Binder designs against glycine cleavage system H protein

The binder covers a patch of strands and loops on the glycine cleavage system H protein of Endomicrobium trichonymphae, where small hydrophobic side chains lie among glutamates and a histidine. All structures and outcomes here are computed rather than measured, so every statement about binding rests on a prediction of the interface.

Target sequence: MNIPQDLKYTKTHEWVKIDGNKAKVGITDFAQYEITDVVHVELPEIGKQVKKAQPAAVVESVKSAFDIYSPLSGKILEVNDSVLRSPEVINQSPYENGYLFIIEFTDEKEIADLLEADSYKNLI

Starting minibinder, 94 residues: LNLTRAEARAAIRRIGEFFVRLERHVGARAARTGSREDAAELALVRRRLRLARELQAAGDPTNFEVRTLLLLMAYHVELNGIDEYRPFLRLYFQ

Predicted complex (target, then binder):
Amino acid sequence: MNIPQDLKYTKTHEWVKIDGNKAKVGITDFAQYEITDVVHVELPEIGKQVKKAQPAAVVESVKSAFDIYSPLSGKILEVNDSVLRSPEVINQSPYENGYLFIIEFTDEKEIADLLEADSYKNLI
Amino acid sequence: LNLTRAEARAAIRRIGEFFVRLERHVGARAARTGSREDAAELALVRRRLRLARELQAAGDPTNFEVRTLLLLMAYHVELNGIDEYRPFLRLYFQ
Repeated sequence: MNIPQDLKYTKTHEWVKIDGNKAKVGITDFAQYEITDVVHVELPEIGKQVKKAQPAAVVESVKSAFDIYSPLSGKILEVNDSVLRSPEVINQSPYENGYLFIIEFTDEKEIADLLEADSYKNLI
Repeated sequence: LNLTRAEARAAIRRIGEFFVRLERHVGARAARTGSREDAAELALVRRRLRLARELQAAGDPTNFEVRTLLLLMAYHVELNGIDEYRPFLRLYFQ
């Protein structure tokens, strides 16, 4: 399983790439492997306010639907429209083209609750 | 999949009818068994019925959206052994 060292992680298998007050969010390589083929995705509305650990998106295989939780409190700035048209990109490129959304966060203290790559590796 | 707009709307309508019927069928089974497995299937069926209804109400489903619902429908047809819908699915899956 690929676990990039430059990302932060959640216990529910979201990855977080922080850039200033913005965070790009997707699911990990482990998560996409466990979900199997992604056939449908639901993304949040741009402008939606979310709280840490609030359901923000859904990733769906033929067998199951999986809630994707926001790793940080904030506002949804962008969503990745390409995964709506090509959900399999989540399986093919979970850390790059398969990202889900970008959040503008204001509470930097919540970053401390995120896992480093080594801690996430021990969890899975 | 290369459907006209009219064909895509007709397909979504038929898929929606399938999920309405499936929700009734699975709902009755879940009520009888009380099992976690049947409850989970019912929740999934309800989610997919909602998706079909939303696409039908929007009135202009894309070919991709139709294909997605056909894949989901095919899964439930196999899982529940609902042979009457196999000819419909064969129109789209070769």

Two binder helices meet this patch. From helix 2, L44 lies against target S64 and L51 against target H40, while R47 and R48 form salt bridges with target E42 and E60, respectively. From helix 3, L72 and Y75 both touch target V62, and F64 rests on target R85 and P87. Each design makes one replacement in the template, meaning the best design so far.

Design 1. The replacement is L to M at position 72, in helix 3, where the leucine touches target V62. The design comes out ahead of the starting sequence in the prediction and becomes the template. M72 lies against target H40 instead, which suggests that a longer, more flexible hydrophobic chain reaches a surface that leucine misses.

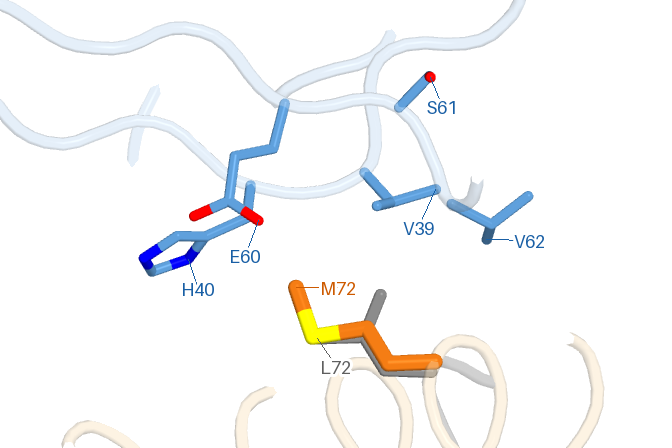
L to M at position 72, with the old side chain gray, the new one orange, and target V39, H40, E60, S61 and V62 blue. Here and below, any dashes link polar atoms that lie close in one sampled model; the text goes by what most predictions agree on, which may be fewer bonds.

Design 2. R to K at position 48 changes a helix 2 arginine that pairs with target E60, hydrogen-bonds to the backbone of target S61 and V62, and leans on that valine. In the prediction this falls far behind the template. No reliable binding arrangement emerges. Lysine keeps the charge, so the likely loss is arginine's flat guanidinium group, which can serve several hydrogen-bond partners at once.

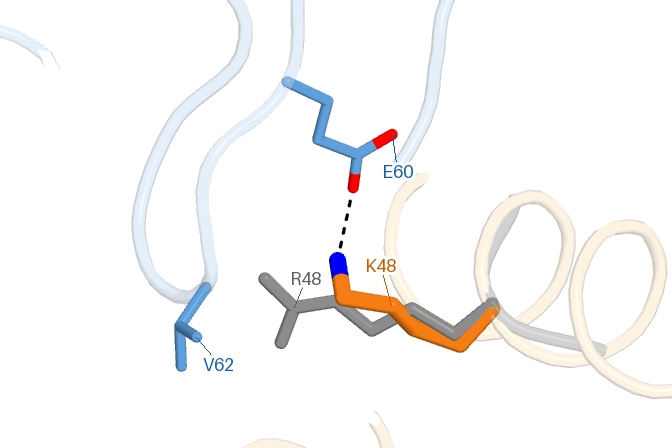
R to K at position 48, with the binders superimposed, beside target E60 and V62.

Design 3. Binder Y75, in helix 3, lies against target V62 and K63, and the replacement is Y to V at position 75. The prediction puts it far behind, and the tyrosine stays. The binder's placement becomes uncertain, probably because valine is too short to cover this target loop as the ring does.

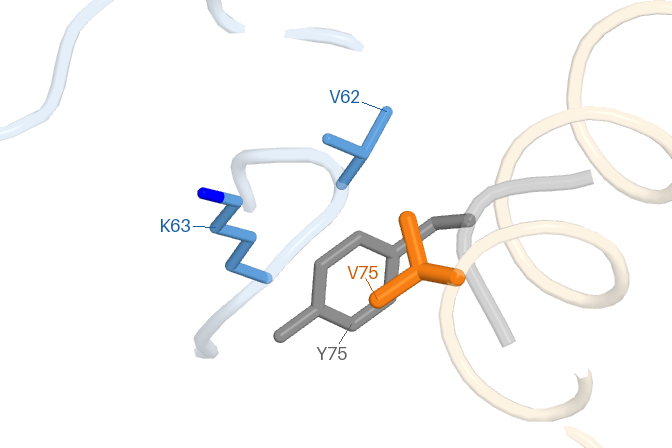
Y to V at position 75, near target V62 and K63.

Design 4. T to S at position 62 alters a binder loop residue with no lasting target contact. The design comes out about level with the template and is not kept. Serine also stays clear of the target, and although binder F64 loses its contact with target R85, that seems to matter little.

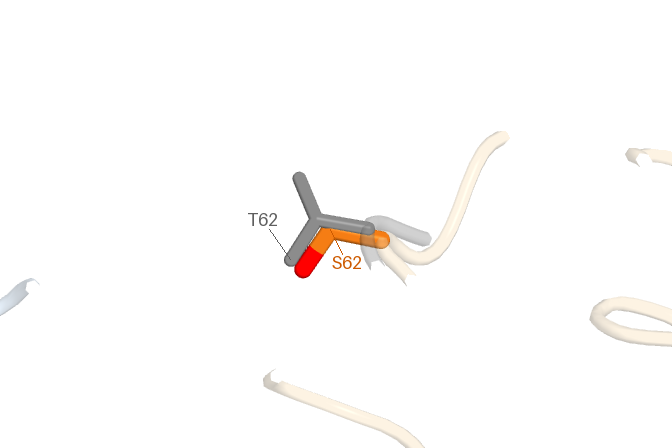
T to S at position 62, with no target residue close enough to draw.

Design 5. L to F at position 44 replaces a helix 2 leucine that, in this template, sits against target K63 and S64. This design lands far behind in the prediction. The complex no longer has a dependable modelled arrangement, possibly because the rigid ring is too bulky for the space beside the target loop.

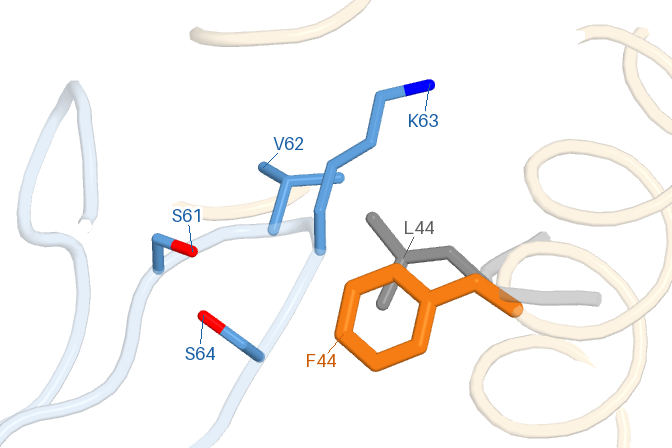
L to F at position 44, with the binders superimposed, beside target S61, V62, K63 and S64.

Design 6. Y to E at position 75 exchanges the ring covering target V62 and K63 for an acid. The predicted result is far behind the template, and the binder cannot be placed with confidence. Glutamate could in principle pair with a lysine, but together with the valine result this suggests that the site depends on broad packing from the ring.

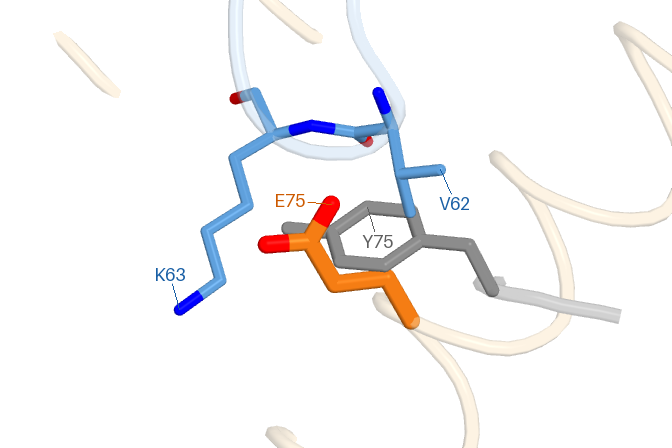
Y to E at position 75, near target V62 and K63.

Design 7. The replacement is A to I at position 52, a helix 2 site that makes no consistent contact with the target. The prediction is essentially unchanged, and the template keeps alanine. Isoleucine finds no target partner either, so its added bulk apparently goes unused. Binder F64 again parts from target R85 at no evident cost.

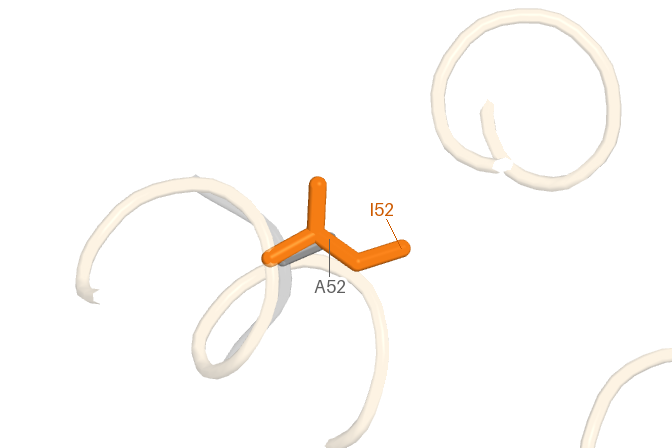
A to I at position 52, with no target residue within drawing range.

Design 8. Binder R47, in helix 2, forms a salt bridge with target E42 and lies across target V58, E60 and A65. With R to Y at position 47, the design comes out far behind in the prediction. It has no trustworthy docked position. Tyrosine offers packing surface but no positive charge, which likely suits this acidic region poorly.

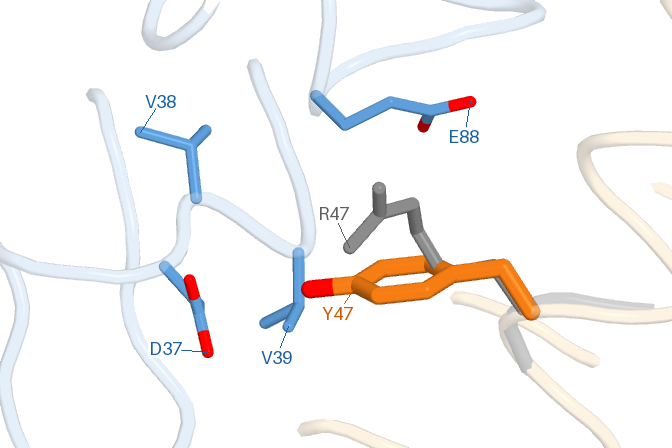
R to Y at position 47, with the binders superimposed and target D37, V38, V39 and E88 drawn.

Design 9. F to M at position 64 changes the helix 3 ring that rests on target R85 and P87. The design runs about even with the template and is set aside. Methionine only grazes target R85, while binder T68 gains a hydrogen bond to the backbone of target V39. Either the changes offset each other or the ring's packing contributes little.

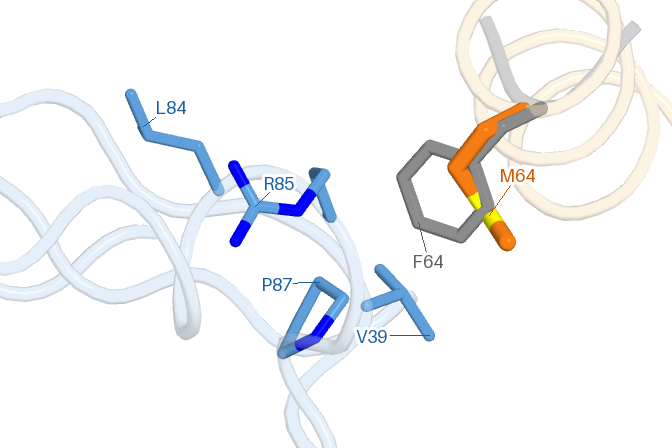
F to M at position 64, near target V39, L84, R85 and P87.

Design 10. R to N at position 47 puts a short, neutral amide in place of the arginine that pairs with target E42 and spans target V58, E60 and A65. The prediction leaves it far behind, with no well-defined binding geometry. Since neither tyrosine nor asparagine substitutes, the position probably needs positive charge together with reach.

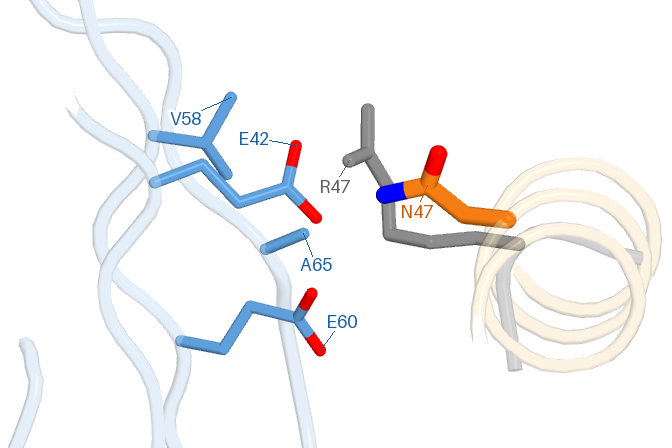
R to N at position 47, near target E42, V58, E60 and A65.

Design 11. F to W at position 64 enlarges the ring that meets target R85 and P87. This one comes out behind in the prediction. Tryptophan keeps only target R85, while binder T68 hydrogen-bonds to the backbone of target V39 and binder L71 settles against that valine. The contacts do not explain the setback, since methionine also gives up target P87 yet stays level.

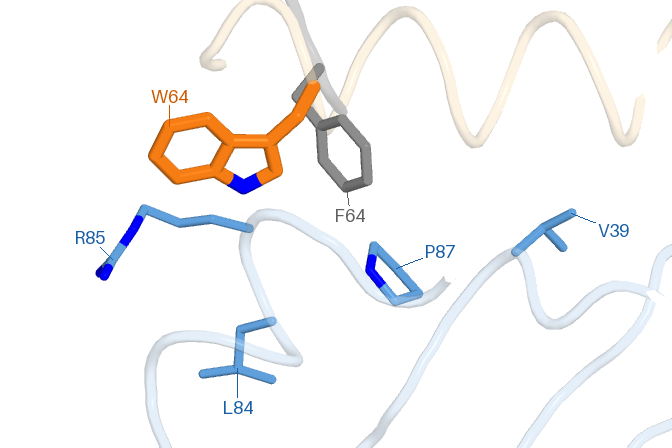
F to W at position 64, near target V39, L84, R85 and P87.

Design 12. The replacement is M to F at position 72, where methionine touches target H40. The design moves ahead in the prediction and is the new template. F72 contacts target V39, H40, E60 and V62, taking in the surfaces that leucine and methionine reach separately. A broad, flat ring probably fills the space between the target's strands and loop more completely.

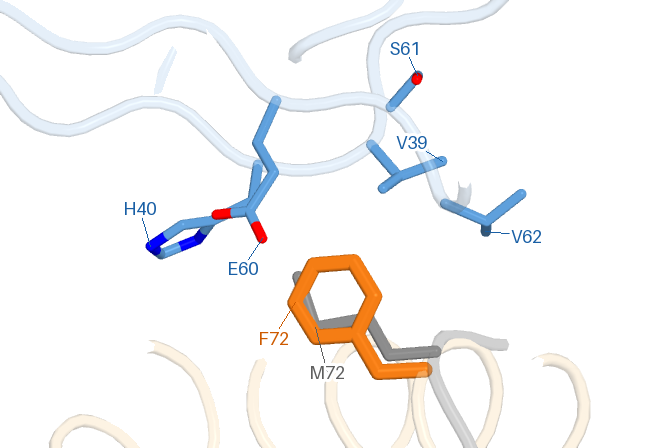
M to F at position 72, among target V39, H40, E60, S61 and V62.

Design 13. R to T at position 48 shortens the side chain that engages target E60 and the backbone of target S61 and V62. It trails the template by a wide margin in the prediction, and where the binder sits is unclear. Threonine has neither the charge nor the length, and the lysine result suggests that even those are insufficient without the guanidinium group.

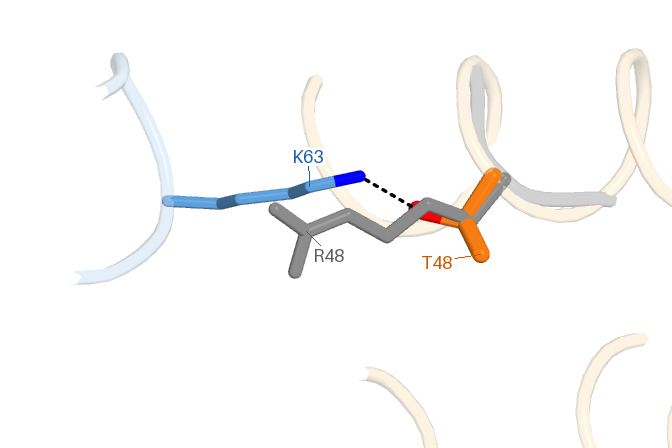
R to T at position 48, with the binders superimposed and target K63 drawn.

Design 14. R to E at position 67 reverses the charge of a helix 3 residue that has no regular target partner. The design is neither clearly ahead nor behind, so the template stands. Glutamate makes no steady contact either, and the site is presumably too far from the target for its charge to count.

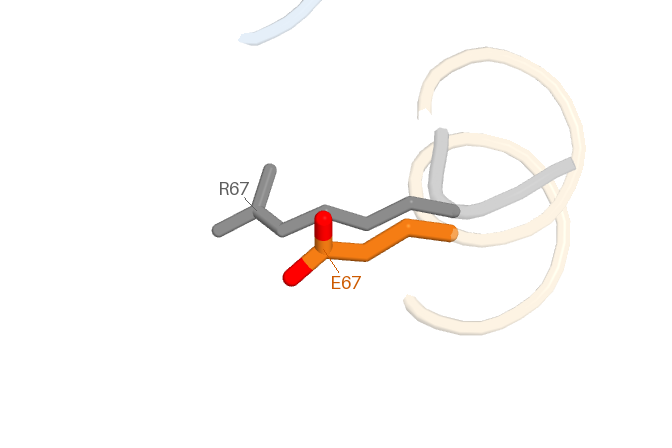
R to E at position 67, with no target residue near enough to show.

Design 15. F to I at position 72 puts a branched aliphatic chain where the ring meets target V39, H40, E60 and V62. The design drops far behind in the prediction. Isoleucine retains only target V39. Binder R48 stops packing against target V62, binder R47 trades target A65 for packing and a salt bridge with target E60, and binder T68 shifts from target H40 to V39. Across the residues tried at position 72, reach and breadth appear to matter more than hydrophobicity alone.

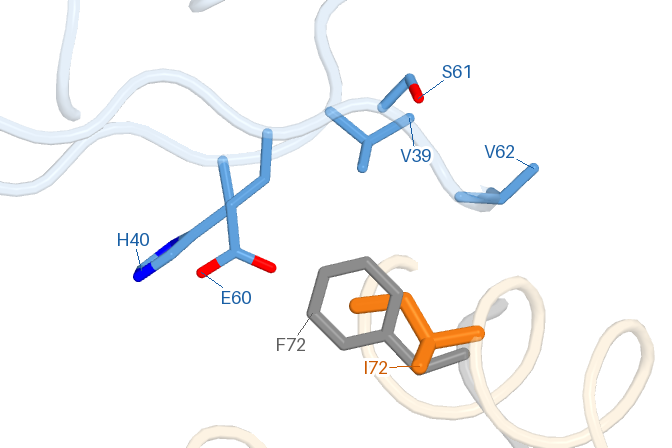
F to I at position 72, among target V39, H40, E60, S61 and V62.

Design 16. Binder L71, in helix 3, just brushes target V39 and V62, and the replacement is L to W at position 71. The prediction places it behind the template. Tryptophan makes fuller contact with target V39, but binder T68 comes away from target H40. The large ring may gain its own contact at the expense of the neighbouring fit.

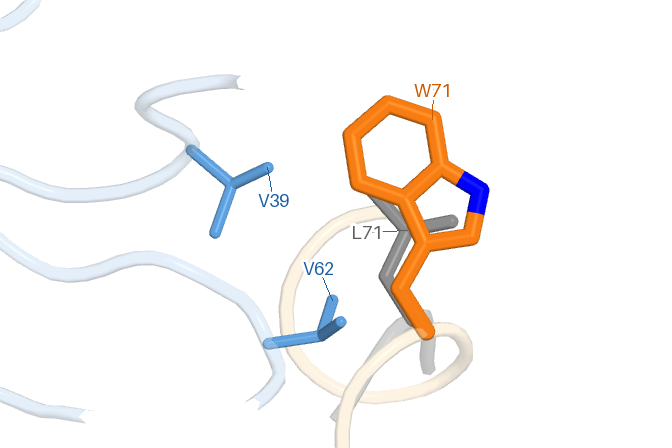
L to W at position 71, near target V39 and V62.

Design 17. L to Q at position 44 brings a polar amide to the site where leucine rests on target S64. The design comes out far behind in the prediction. Glutamine hydrogen-bonds to the backbone of target K63, and binder R47 gains a salt bridge with target E60. However, R47 lifts off target V58 and A65, and binder R48 loses its packing against target V62. The new polar bonds apparently do not repay that loss, and with the phenylalanine result this points to a need for a medium-sized hydrophobic residue.

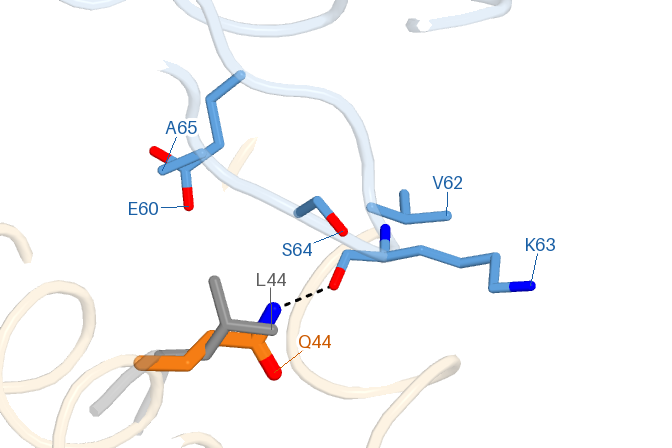
L to Q at position 44, near target E60, V62, K63, S64 and A65.

Design 18. R to L at position 67 swaps an arginine with no stable target contact for a hydrophobic residue. The prediction hardly moves, and arginine is retained. Leucine does not engage the target, while binder R47 gains a salt bridge with target E60 and leaves target V58. As with glutamate, the interface seems indifferent to this position.

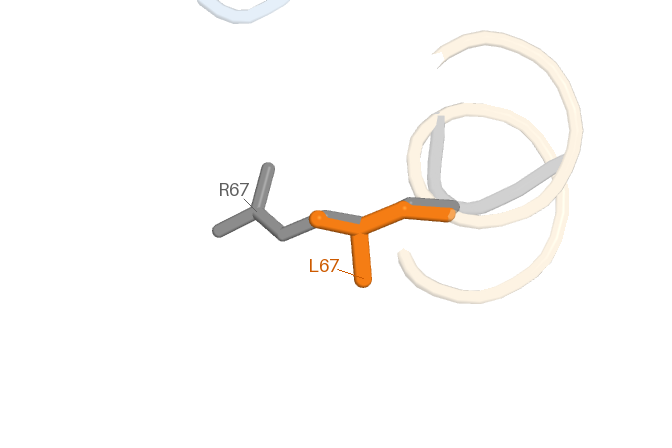
R to L at position 67, with no target residue close enough to appear.

Design 19. F to R at position 64 replaces a ring that, in this template, touches only target P87. The design edges slightly ahead in the prediction and becomes the template. The arginine lies along target R85, hydrogen-bonds to its backbone and forms a salt bridge with target E88. Binder R47 also pairs with target E60, and binder T68 bonds to the backbone of target V39. Both of those side effects also occur in designs that do not advance, so the new arginine's own polar contacts are the likelier source of the small gain.

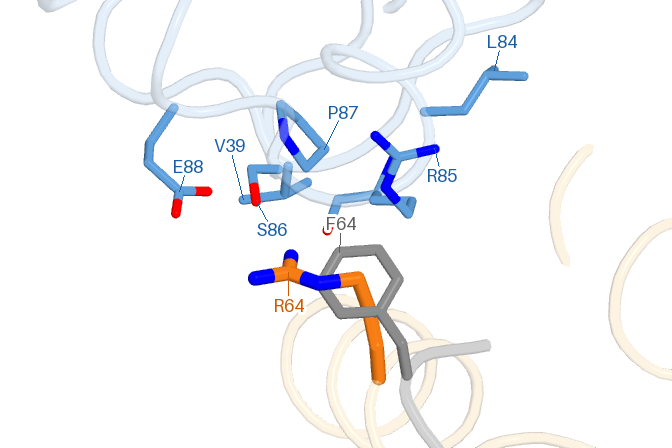
F to R at position 64, near target V39, L84, R85, S86, P87 and E88.

The best design overall is design 19, which carries L to F at position 72, reached by way of methionine, and F to R at position 64. It comes out far ahead of the starting design in the prediction, with moderate confidence in the modelled interface.

Final sequence: LNLTRAEARAAIRRIGEFFVRLERHVGARAARTGSREDAAELALVRRRLRLARELQAAGDPTNREVRTLLLFMAYHVELNGIDEYRPFLRLYFQ

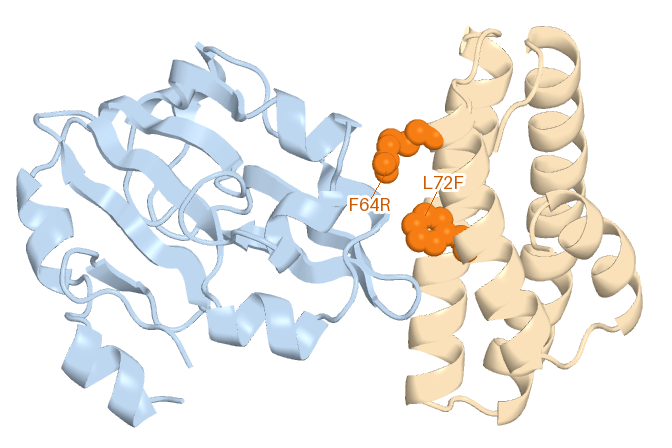
The whole final complex, with the target pale blue, the binder pale orange, and the side chains that differ from the start as orange spheres.

Against this target, the predictions favor arginines at binder positions 47 and 48. The first pairs with target E42 and E60 while lying over target V58 and A65, and the second links target E60 to the backbone of the adjoining loop. Around them, the preferred packing comes from leucine at position 44 against target S64, phenylalanine at 72 across target V39, H40, E60 and V62, and tyrosine at 75 over target V62 and K63. Arginine at 64, within reach of target E88, adds a slight predicted benefit. Binder L51, T68 and L71 complete the interface at target H40 and V39, though no replacement tests the first two.

The predictions argue against replacing either central arginine, even with lysine at position 48, against smaller side chains at 72 or 75, against an aromatic ring or polar amide at 44, and against tryptophan at 64 or 71. The replacements tried at binder positions 52, 62 and 67, away from the target, make little difference. An added hydrogen bond or salt bridge appears worthwhile only when the packing around the target's V62 loop is preserved.